A phenylalanine at the very end of the target chain offers an aromatic ring to a site built from strands, loops and a little helix. The target is acetolactate synthase from Rhodobacterales, possibly a single domain of it, and the binder is a 63-residue helical minibinder. All structures and binding outcomes here are predicted rather than measured.

Target sequence: MRDTLSFSVLAFAGLGLWAQPTLAAELPNLPSGLVPQLLEEFVEVKPDGIFTYARFRFVAPELSDNASLDYEALADDFLVLCEQYALPKLSDQPEPIDRVIISFSDRAIEFGLSDPDAIQFFEQFTLKSGACIWEQF

Starting binder: MSERERRRAQVVRVLLGQVRKLRVNDRERLERIARKLYIMKGLPSEPEDIEEVAREIEEELER

Here is the predicted structure of the unmutated complex.
């Protein structure tokens, strides 16, 4: 169900505005109960020479305080974010996107840098025919 | 430690946190996962880095 579509309905009769939901998607409730914040999203064209990736990088400080929020506990969260957050935002991209990468980190880290104290989890999906296909480890 | 070695150490740490519970136990699969993780972290790698990460994970899983 694309619940975000319901308010994407839109602008209201109030006029309002141009204040428009530029990001059509809000963060969905995640199965683990994690409440992340989006740090950064961007498209990376063929960094491996093969695929174009859309990256969605999230921060969730609770990861440092709750060891039960591990990769297994977050497994369904990745898929929910791919289907309910990433796909809607990518439908307007001019470039074809082959893969989606979703990451969680307990702290903000600049892309491409290492932080030995950070807690991070990553997952990757293939985008095909408008669907997120999980690429298992 | 060189930058290349630092990147490998980070990849190993993240990978151990993700694969230890998945019971990954063959070298080819570990190498595929290592390649994916370098891409997912946005880090450059050479084939030797992938092999070394996979070897290091195997050693850690045997402890």
């Amino acid at each position: 169900m694309r619940d975000t579509l319901s308010f994407s309905v839109l602008a209201f009769a109030g006029l309002g505005l141009w204040a428009q939901p530029t990001l059509a998607a809000e963060l969905p409730n995640l199965p683990s109960g994690l409440v992340p914040q989006l740090l950064e999203e961007f498209v990376e064209v063929k960094p491996d020479g093969i695929f174009t990736y859309a990256r969605f990088r999230f921060v969730a400080p609770e990861l440092s305080d709750n060891a039960s929020l591990d990769y297994e506990a977050l497994a369904d969260d990745f898929l929910v974010l791919c289907e309910q957050y990433a796909l809607p935002k990518l439908s307007d991209q001019p470039e074809p996107i082959d893969r989606v990468i979703i990451s969680f980190s307990d702290r903000a880290i600049e892309f491409g840098l290492s932080d030995p104290d950070a807690i991070q989890f990553f997952e990757q999906f293939t985008l095909k025919s408008g669907a997120c296909i999980w690429e298992q480890f | 430690m060189s930058e290349r070695e630092r990147r490998r150490a980070q990849v190993v740490r993240v990978l151990l946190g993700q694969v230890r519970k998945l019971r990954v136990n063959d070298r080819e699969r570990l190498e595929r996962i290592a390649r994916k993780l370098y891409i997912m972290k946005g880090l450059p790698s050479e084939p030797e880095d992938i092999e070394e990460v996979a070897r290091e994970i195997e050693e850690e899983l045997e402890r």

Initially, binder Gln18 and Met40 rest against that terminal residue, Phe137, while binder Met40 and Lys41 meet target Phe122. Binder Ile39 lies against target Asp48 and Tyr53, and the backbones of Ile39 and Met40 hydrogen-bond to target Arg55. Each binder mutant is compared with the reference, the best design so far.

## Leu37 to Pro

With Leu37 changed to Pro, predicted engagement with the target fades. Leu37, in helix 2, has no consistent target partner, and the mutant cannot be placed reliably. Proline lacks a backbone amide hydrogen and may distort the helix that presents binder residues 39 to 41. The edit is dropped.

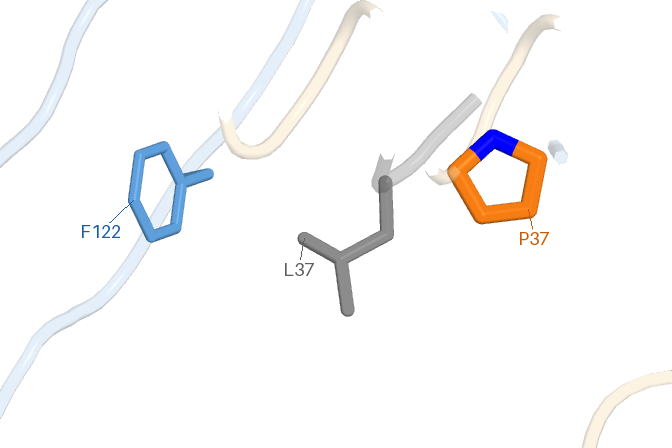
Leu37 to Pro with target Phe122, showing the old side chain in gray, the new in orange and the target residue in blue. Each close-up shows one of several predicted models, with close polar atoms joined by dashes; the text goes by what most predictions agree on, which may be fewer bonds.

## Lys21 to His, Ile39 to Lys

Modelled binding of the mutant with Lys21 to His and Ile39 to Lys roughly parallels the reference. The pose differs, however. Position 21 in helix 1 gains contact with target Phe111 and Gly112, while position 39 in helix 2 loses target Asp48, Tyr53 and Arg55. Gain and loss may offset each other, and neither edit is kept.

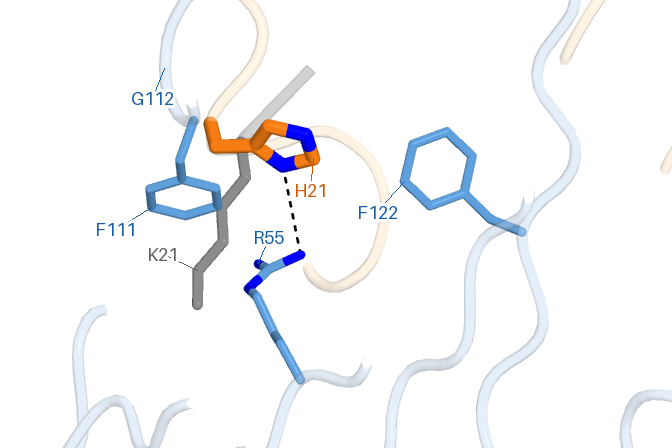
Lys21 to His with target Arg55, Phe111, Gly112 and Phe122, the old binder overlaid on the new pose.

## Gln18 to Glu, Arg29 to Pro

The computed effect of Gln18 to Glu with Arg29 to Pro is about neutral. Position 18 in helix 1 leaves target Phe137 and only grazes Tyr71 and Gln120, while position 29 in helix 2 stays unengaged. Possibly in compensation, binder Leu22 reaches Phe137, and binder Gln10 meets target Pro116 and the Ser114 backbone. The reference stands.

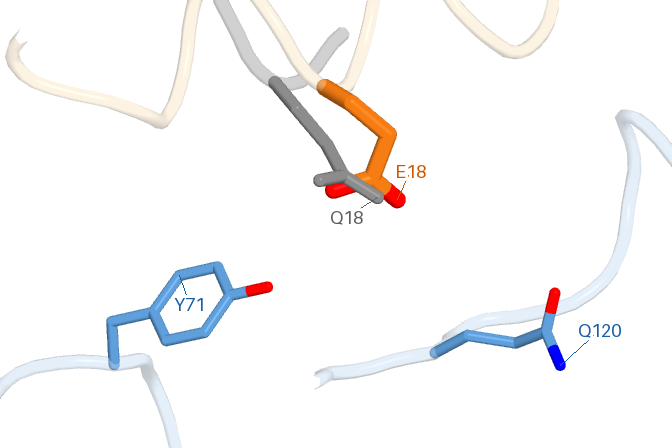
Gln18 to Glu with target Tyr71 and Gln120, the old binder overlaid on the new pose.

## Gln18 to Ile, Lys41 to Glu

If the binder takes on Gln18 to Ile and Lys41 to Glu, its engagement is expected to be severely impaired. The original residues touch target Phe137 and Phe122, respectively, whereas the mutant finds no trustworthy placement. A carboxylate may suit the aromatic surface poorly, but the two edits cannot be separated. Both are dropped.

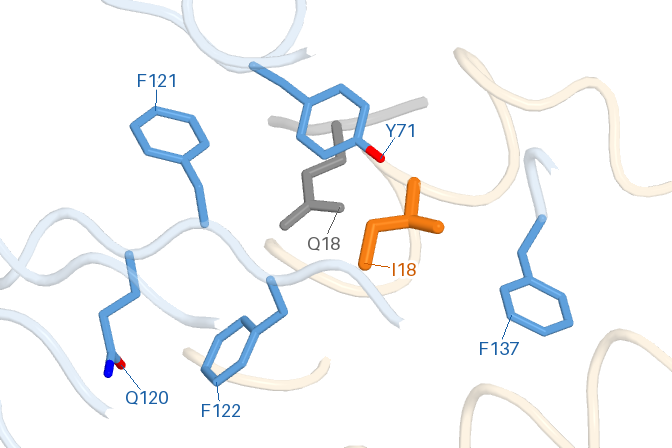
Gln18 to Ile with target Tyr71, Gln120, Phe121, Phe122 and Phe137.

## Lys41 to Ile

In the presence of Lys41 to Ile, predicted binding appears greatly enhanced. Either side chain reaches target Phe122 from helix 2, but branched, nonpolar isoleucine plausibly covers the ring without the cost of shielding a charge from water. Binder Gln10 also gains a hydrogen bond to target Gln120, and binder Val19 meets target Phe137. This mutant becomes the reference.

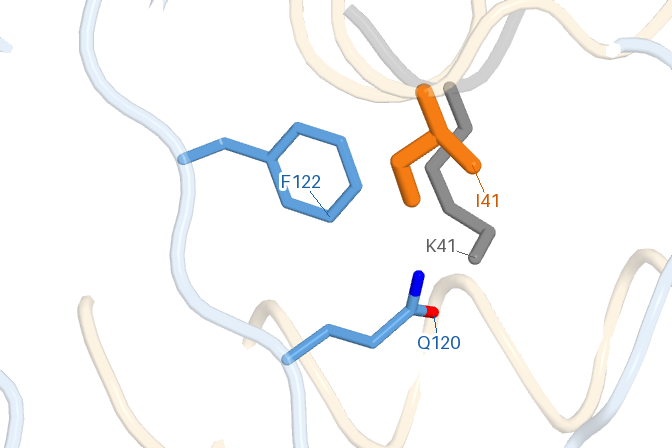
Lys41 to Ile with target Gln120 and Phe122.

## Leu15 to Phe

With Leu15 changed to Phe, modelled engagement intensifies. Neither residue holds a lasting target contact from this helix 1 position. Binder Lys36 gains target Phe137, while binder Glu3 and Gln10 lose target Ser114 and binder Gln18 loses target Phe121. These shifts do not readily explain the improvement. Phe15 is carried forward.

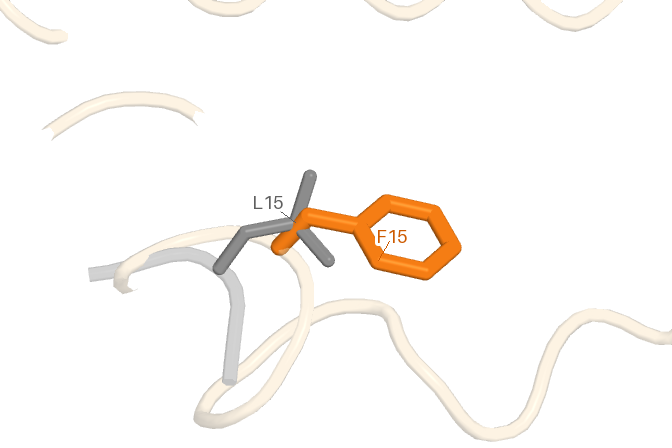
Leu15 to Phe, with no target residue near enough to draw.

## Gly17 to Asn, Glu58 to Arg

Predicted binding with Gly17 to Asn and Glu58 to Arg about matches the reference. Position 17 in helix 1 skims target Tyr71 before and after, and position 58 in helix 3 stays out of the interface. Binder Leu43 gains contact with target Leu113, without evident benefit. Neither edit is retained.

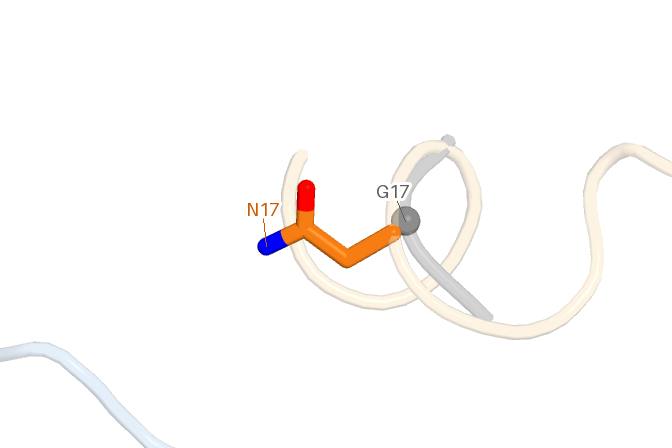
Gly17 to Asn in the double mutant, with no target residue in drawing range.

## Gly17 to Asn

The computed effect of Gly17 to Asn alone is essentially neutral. Contact with target Tyr71 remains marginal, although binder Gln10, Arg13 and Gln18 gain target Ser114, Pro116 and Phe121, respectively. The result suggests that the preceding pair hides no opposing effects. The reference is unchanged.

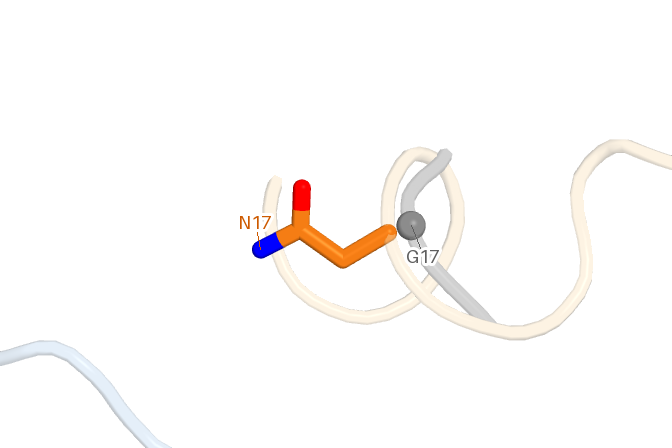
Gly17 to Asn alone, with no target residue in drawing range.

## Tyr38 to Phe, Arg55 to Glu

If the binder takes on Tyr38 to Phe and Arg55 to Glu, its engagement is expected to be enhanced. Neither position, in helices 2 and 3 respectively, consistently touches the target before or after. Binder Phe15 now reaches target Phe122, and binder Gln10 meets target Ser114 and hydrogen-bonds to the Asp115 backbone, while binder Arg6 leaves target Pro116. The benefit may be indirect, through the seating of the helices, and cannot be assigned to either edit. Both enter the reference.

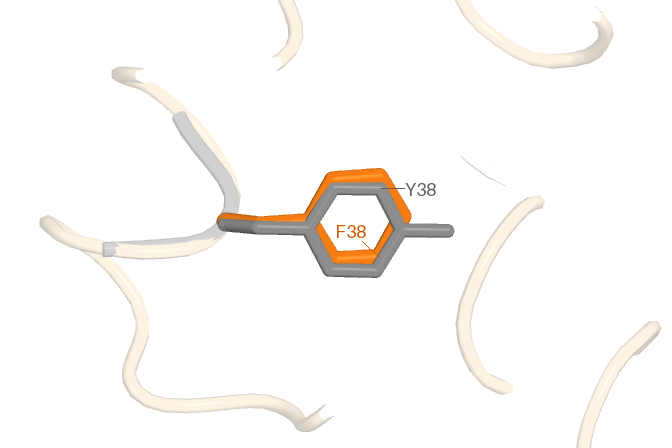
Tyr38 to Phe, with no target residue close enough to show.

## Phe15 to Leu

In the presence of Phe15 to Leu, modelled binding appears sharply diminished. Phe15 by now spans target Phe122 and Phe137, and leucine holds neither. Binder Gln18 loses its contact with Phe137, binder Lys36 its hydrogen bond there, and binder Met40 its contact with target Gln124. The larger aromatic side chain probably fills space that leucine cannot. Phe15 stays.

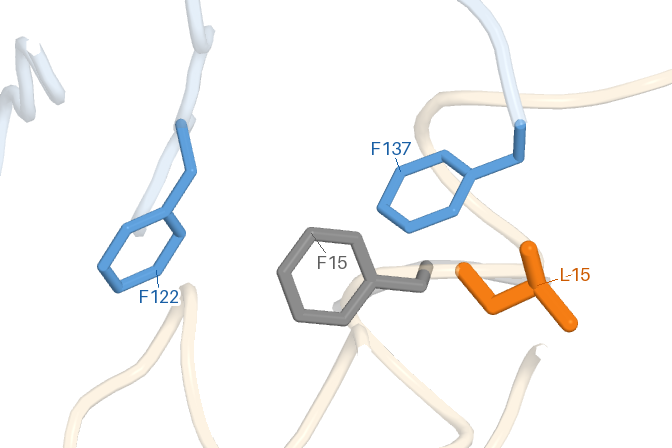
Phe15 to Leu with target Phe122 and Phe137.

## Val14 to Phe, Pro44 to Val

With Val14 to Phe and Pro44 to Val, predicted engagement fades steeply. Position 14 in helix 1 keeps target Phe122 and adds Tyr71, while loop position 44 loses a faint touch on target Gly112. Binder Gln10, Phe15 and Lys21 lose their respective links to target Gln120, Phe122 and Glu72. Crowding by the new ring or a looser loop could be responsible. Both edits are dropped.

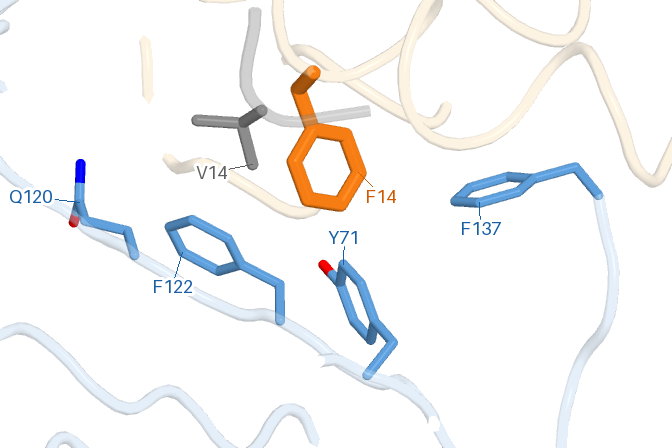
Val14 to Phe with target Tyr71, Gln120, Phe122 and Phe137.

## Gly17 to Val

The Gly17 to Val mutant's computed binding is about level with the reference. Glycine has no regular partner here, and valine merely brushes target Tyr71 and Glu72, while binder Val19 and Leu22 lose target Phe137 and Gln136, respectively. As with asparagine, the position seems peripheral and tolerant. Gly17 remains.

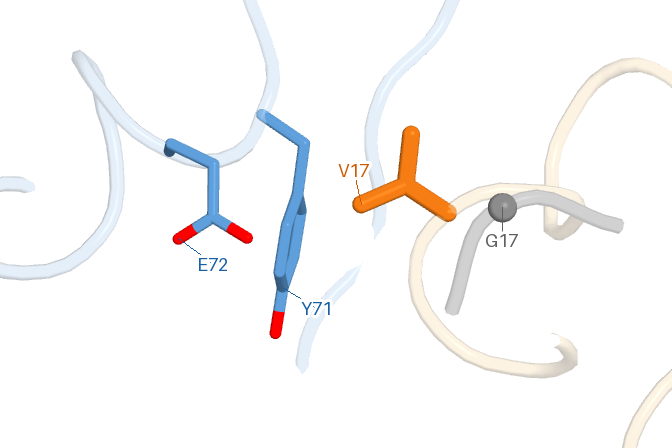
Gly17 to Val with target Tyr71 and Glu72.

## Leu43 to Glu

The predicted effect of Leu43 to Glu on binding is detrimental. This loop leucine nestles against target Leu113 and Ser114, whereas glutamate offers only a hydrogen bond to Ser114. Binder Leu22 also loses target Gln136. The polar bond apparently does not repay the lost nonpolar contact, and Leu43 is kept.

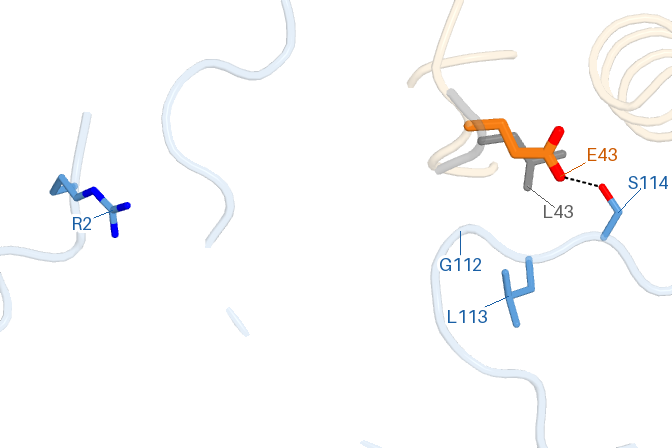
Leu43 to Glu with target Arg2, Gly112, Leu113 and Ser114.

## Glu3 to Ser

If the binder takes on Glu3 to Ser, its engagement is expected to be impaired. Glu3, early in helix 1, hydrogen-bonds to target Ser114 in the current reference, and serine, presumably too short, does not. Farther along the helix, Phe15, Gln18 and Leu22 lose target Phe122, Phe137 and Gln136, respectively, suggesting that Glu3 helps position it. The edit is discarded.

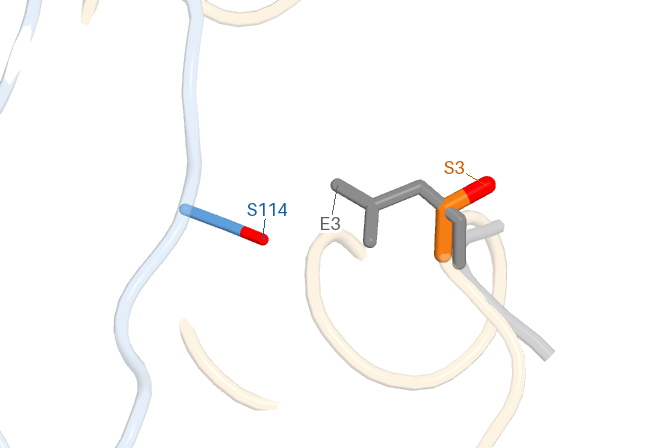
Glu3 to Ser with target Ser114.

## Ile41 to Met

In the presence of Ile41 to Met, computed binding appears diminished. Methionine still meets target Phe122, but binder Phe15 loses that ring, and both the Gln18 contact and the Lys36 hydrogen bond to target Phe137 disappear. Nonpolar character alone seems insufficient, and the stiffer, branched shape of isoleucine may matter. Ile41 stays.

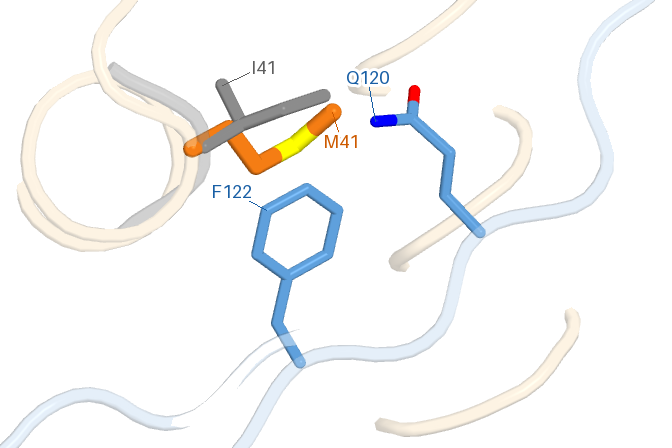
Ile41 to Met with target Gln120 and Phe122.

## Gln10 to Lys

With Gln10 changed to Lys, predicted engagement remains about steady. From helix 1, both residues hydrogen-bond to target Gln120 and the Asp115 backbone. Lysine trades contact with target Ser114 for a bond to the Ala118 backbone, so either long hydrogen-bond donor seems to serve. The reference keeps Gln10.

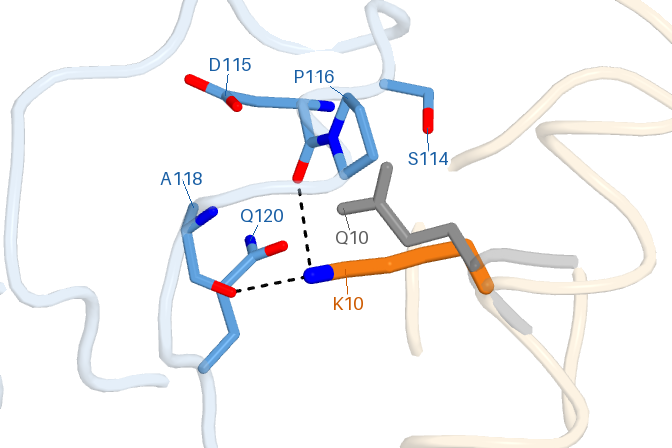
Gln10 to Lys with target Ser114, Asp115, Pro116, Ala118 and Gln120.

## Lys36 to Leu

The Lys36 to Leu mutant's modelled binding underperforms the reference. Both helix 2 residues lean on target Phe137, but only lysine hydrogen-bonds to its backbone. Because Phe137 ends the chain shown, its terminal carboxylate may favor a positive partner. Lys36 is retained.

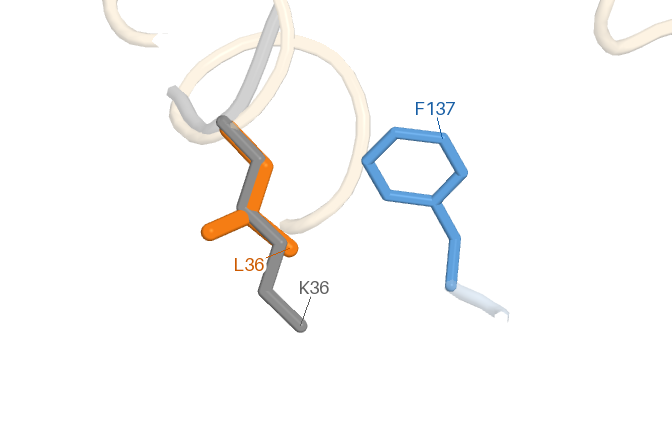
Lys36 to Leu with target Phe137.

## Ile41 to Lys

The computed effect of Ile41 to Lys is strongly detrimental. Lysine still touches target Phe122 and adds a hydrogen bond to the target Leu113 backbone, but binder Gln10, Val19 and Leu22 lose target Gln120, Phe137 and Gln136, respectively. This reversal supports the inference that charge is poorly accommodated here. Ile41 is kept.

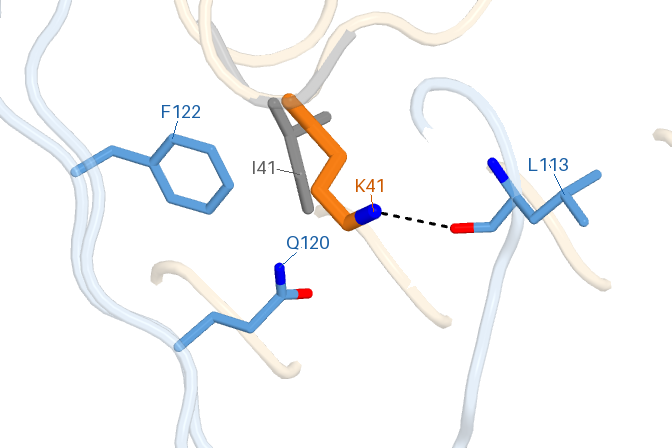
Ile41 to Lys with target Leu113, Gln120 and Phe122.

## What the target wants

The best design combines Lys41 to Ile, Leu15 to Phe, Tyr38 to Phe and Arg55 to Glu. It is predicted to bind far better than the start, through a confidently modelled interface.

Final binder: MSERERRRAQVVRVFLGQVRKLRVNDRERLERIARKLFIMIGLPSEPEDIEEVAEEIEEELER

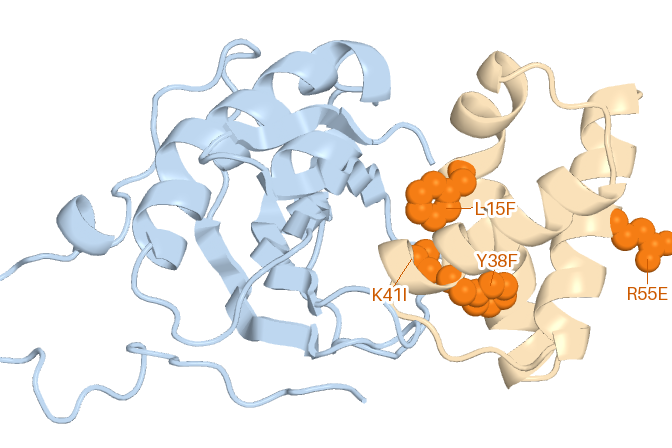
The final complex, with the target in pale blue, the binder in pale orange and side chains that differ from the start as orange spheres.

The predictions favor a largely nonpolar surface around target Phe122 and Phe137, above all a branched isoleucine at binder position 41 and an aromatic ring at 15. Binder Val14, Gln18, Val19, Leu22, Leu37 and Met40 complete that surface, and nonpolar Leu43 covers target Leu113.

Around this core, they favor long polar side chains on the binder: Glu3 for target Ser114, glutamine or lysine at 10 for target Asp115 and Gln120, and Lys36 for the target Phe137 backbone. The final model also has a salt bridge from binder Lys21 to target Glu72 and backbone bonds from binder Ile39 and Met40 to target Arg55, though no edit tests these alone. Binder Phe38 and Glu55 are supported only as a pair, and position 17 tolerates asparagine or valine.

The predictions disfavor lysine or methionine at binder position 41, leucine at 15 or 36, serine at 3, glutamate at 43 and proline at 37, along with the pairings of Phe14 with Val44 and Ile18 with Glu41.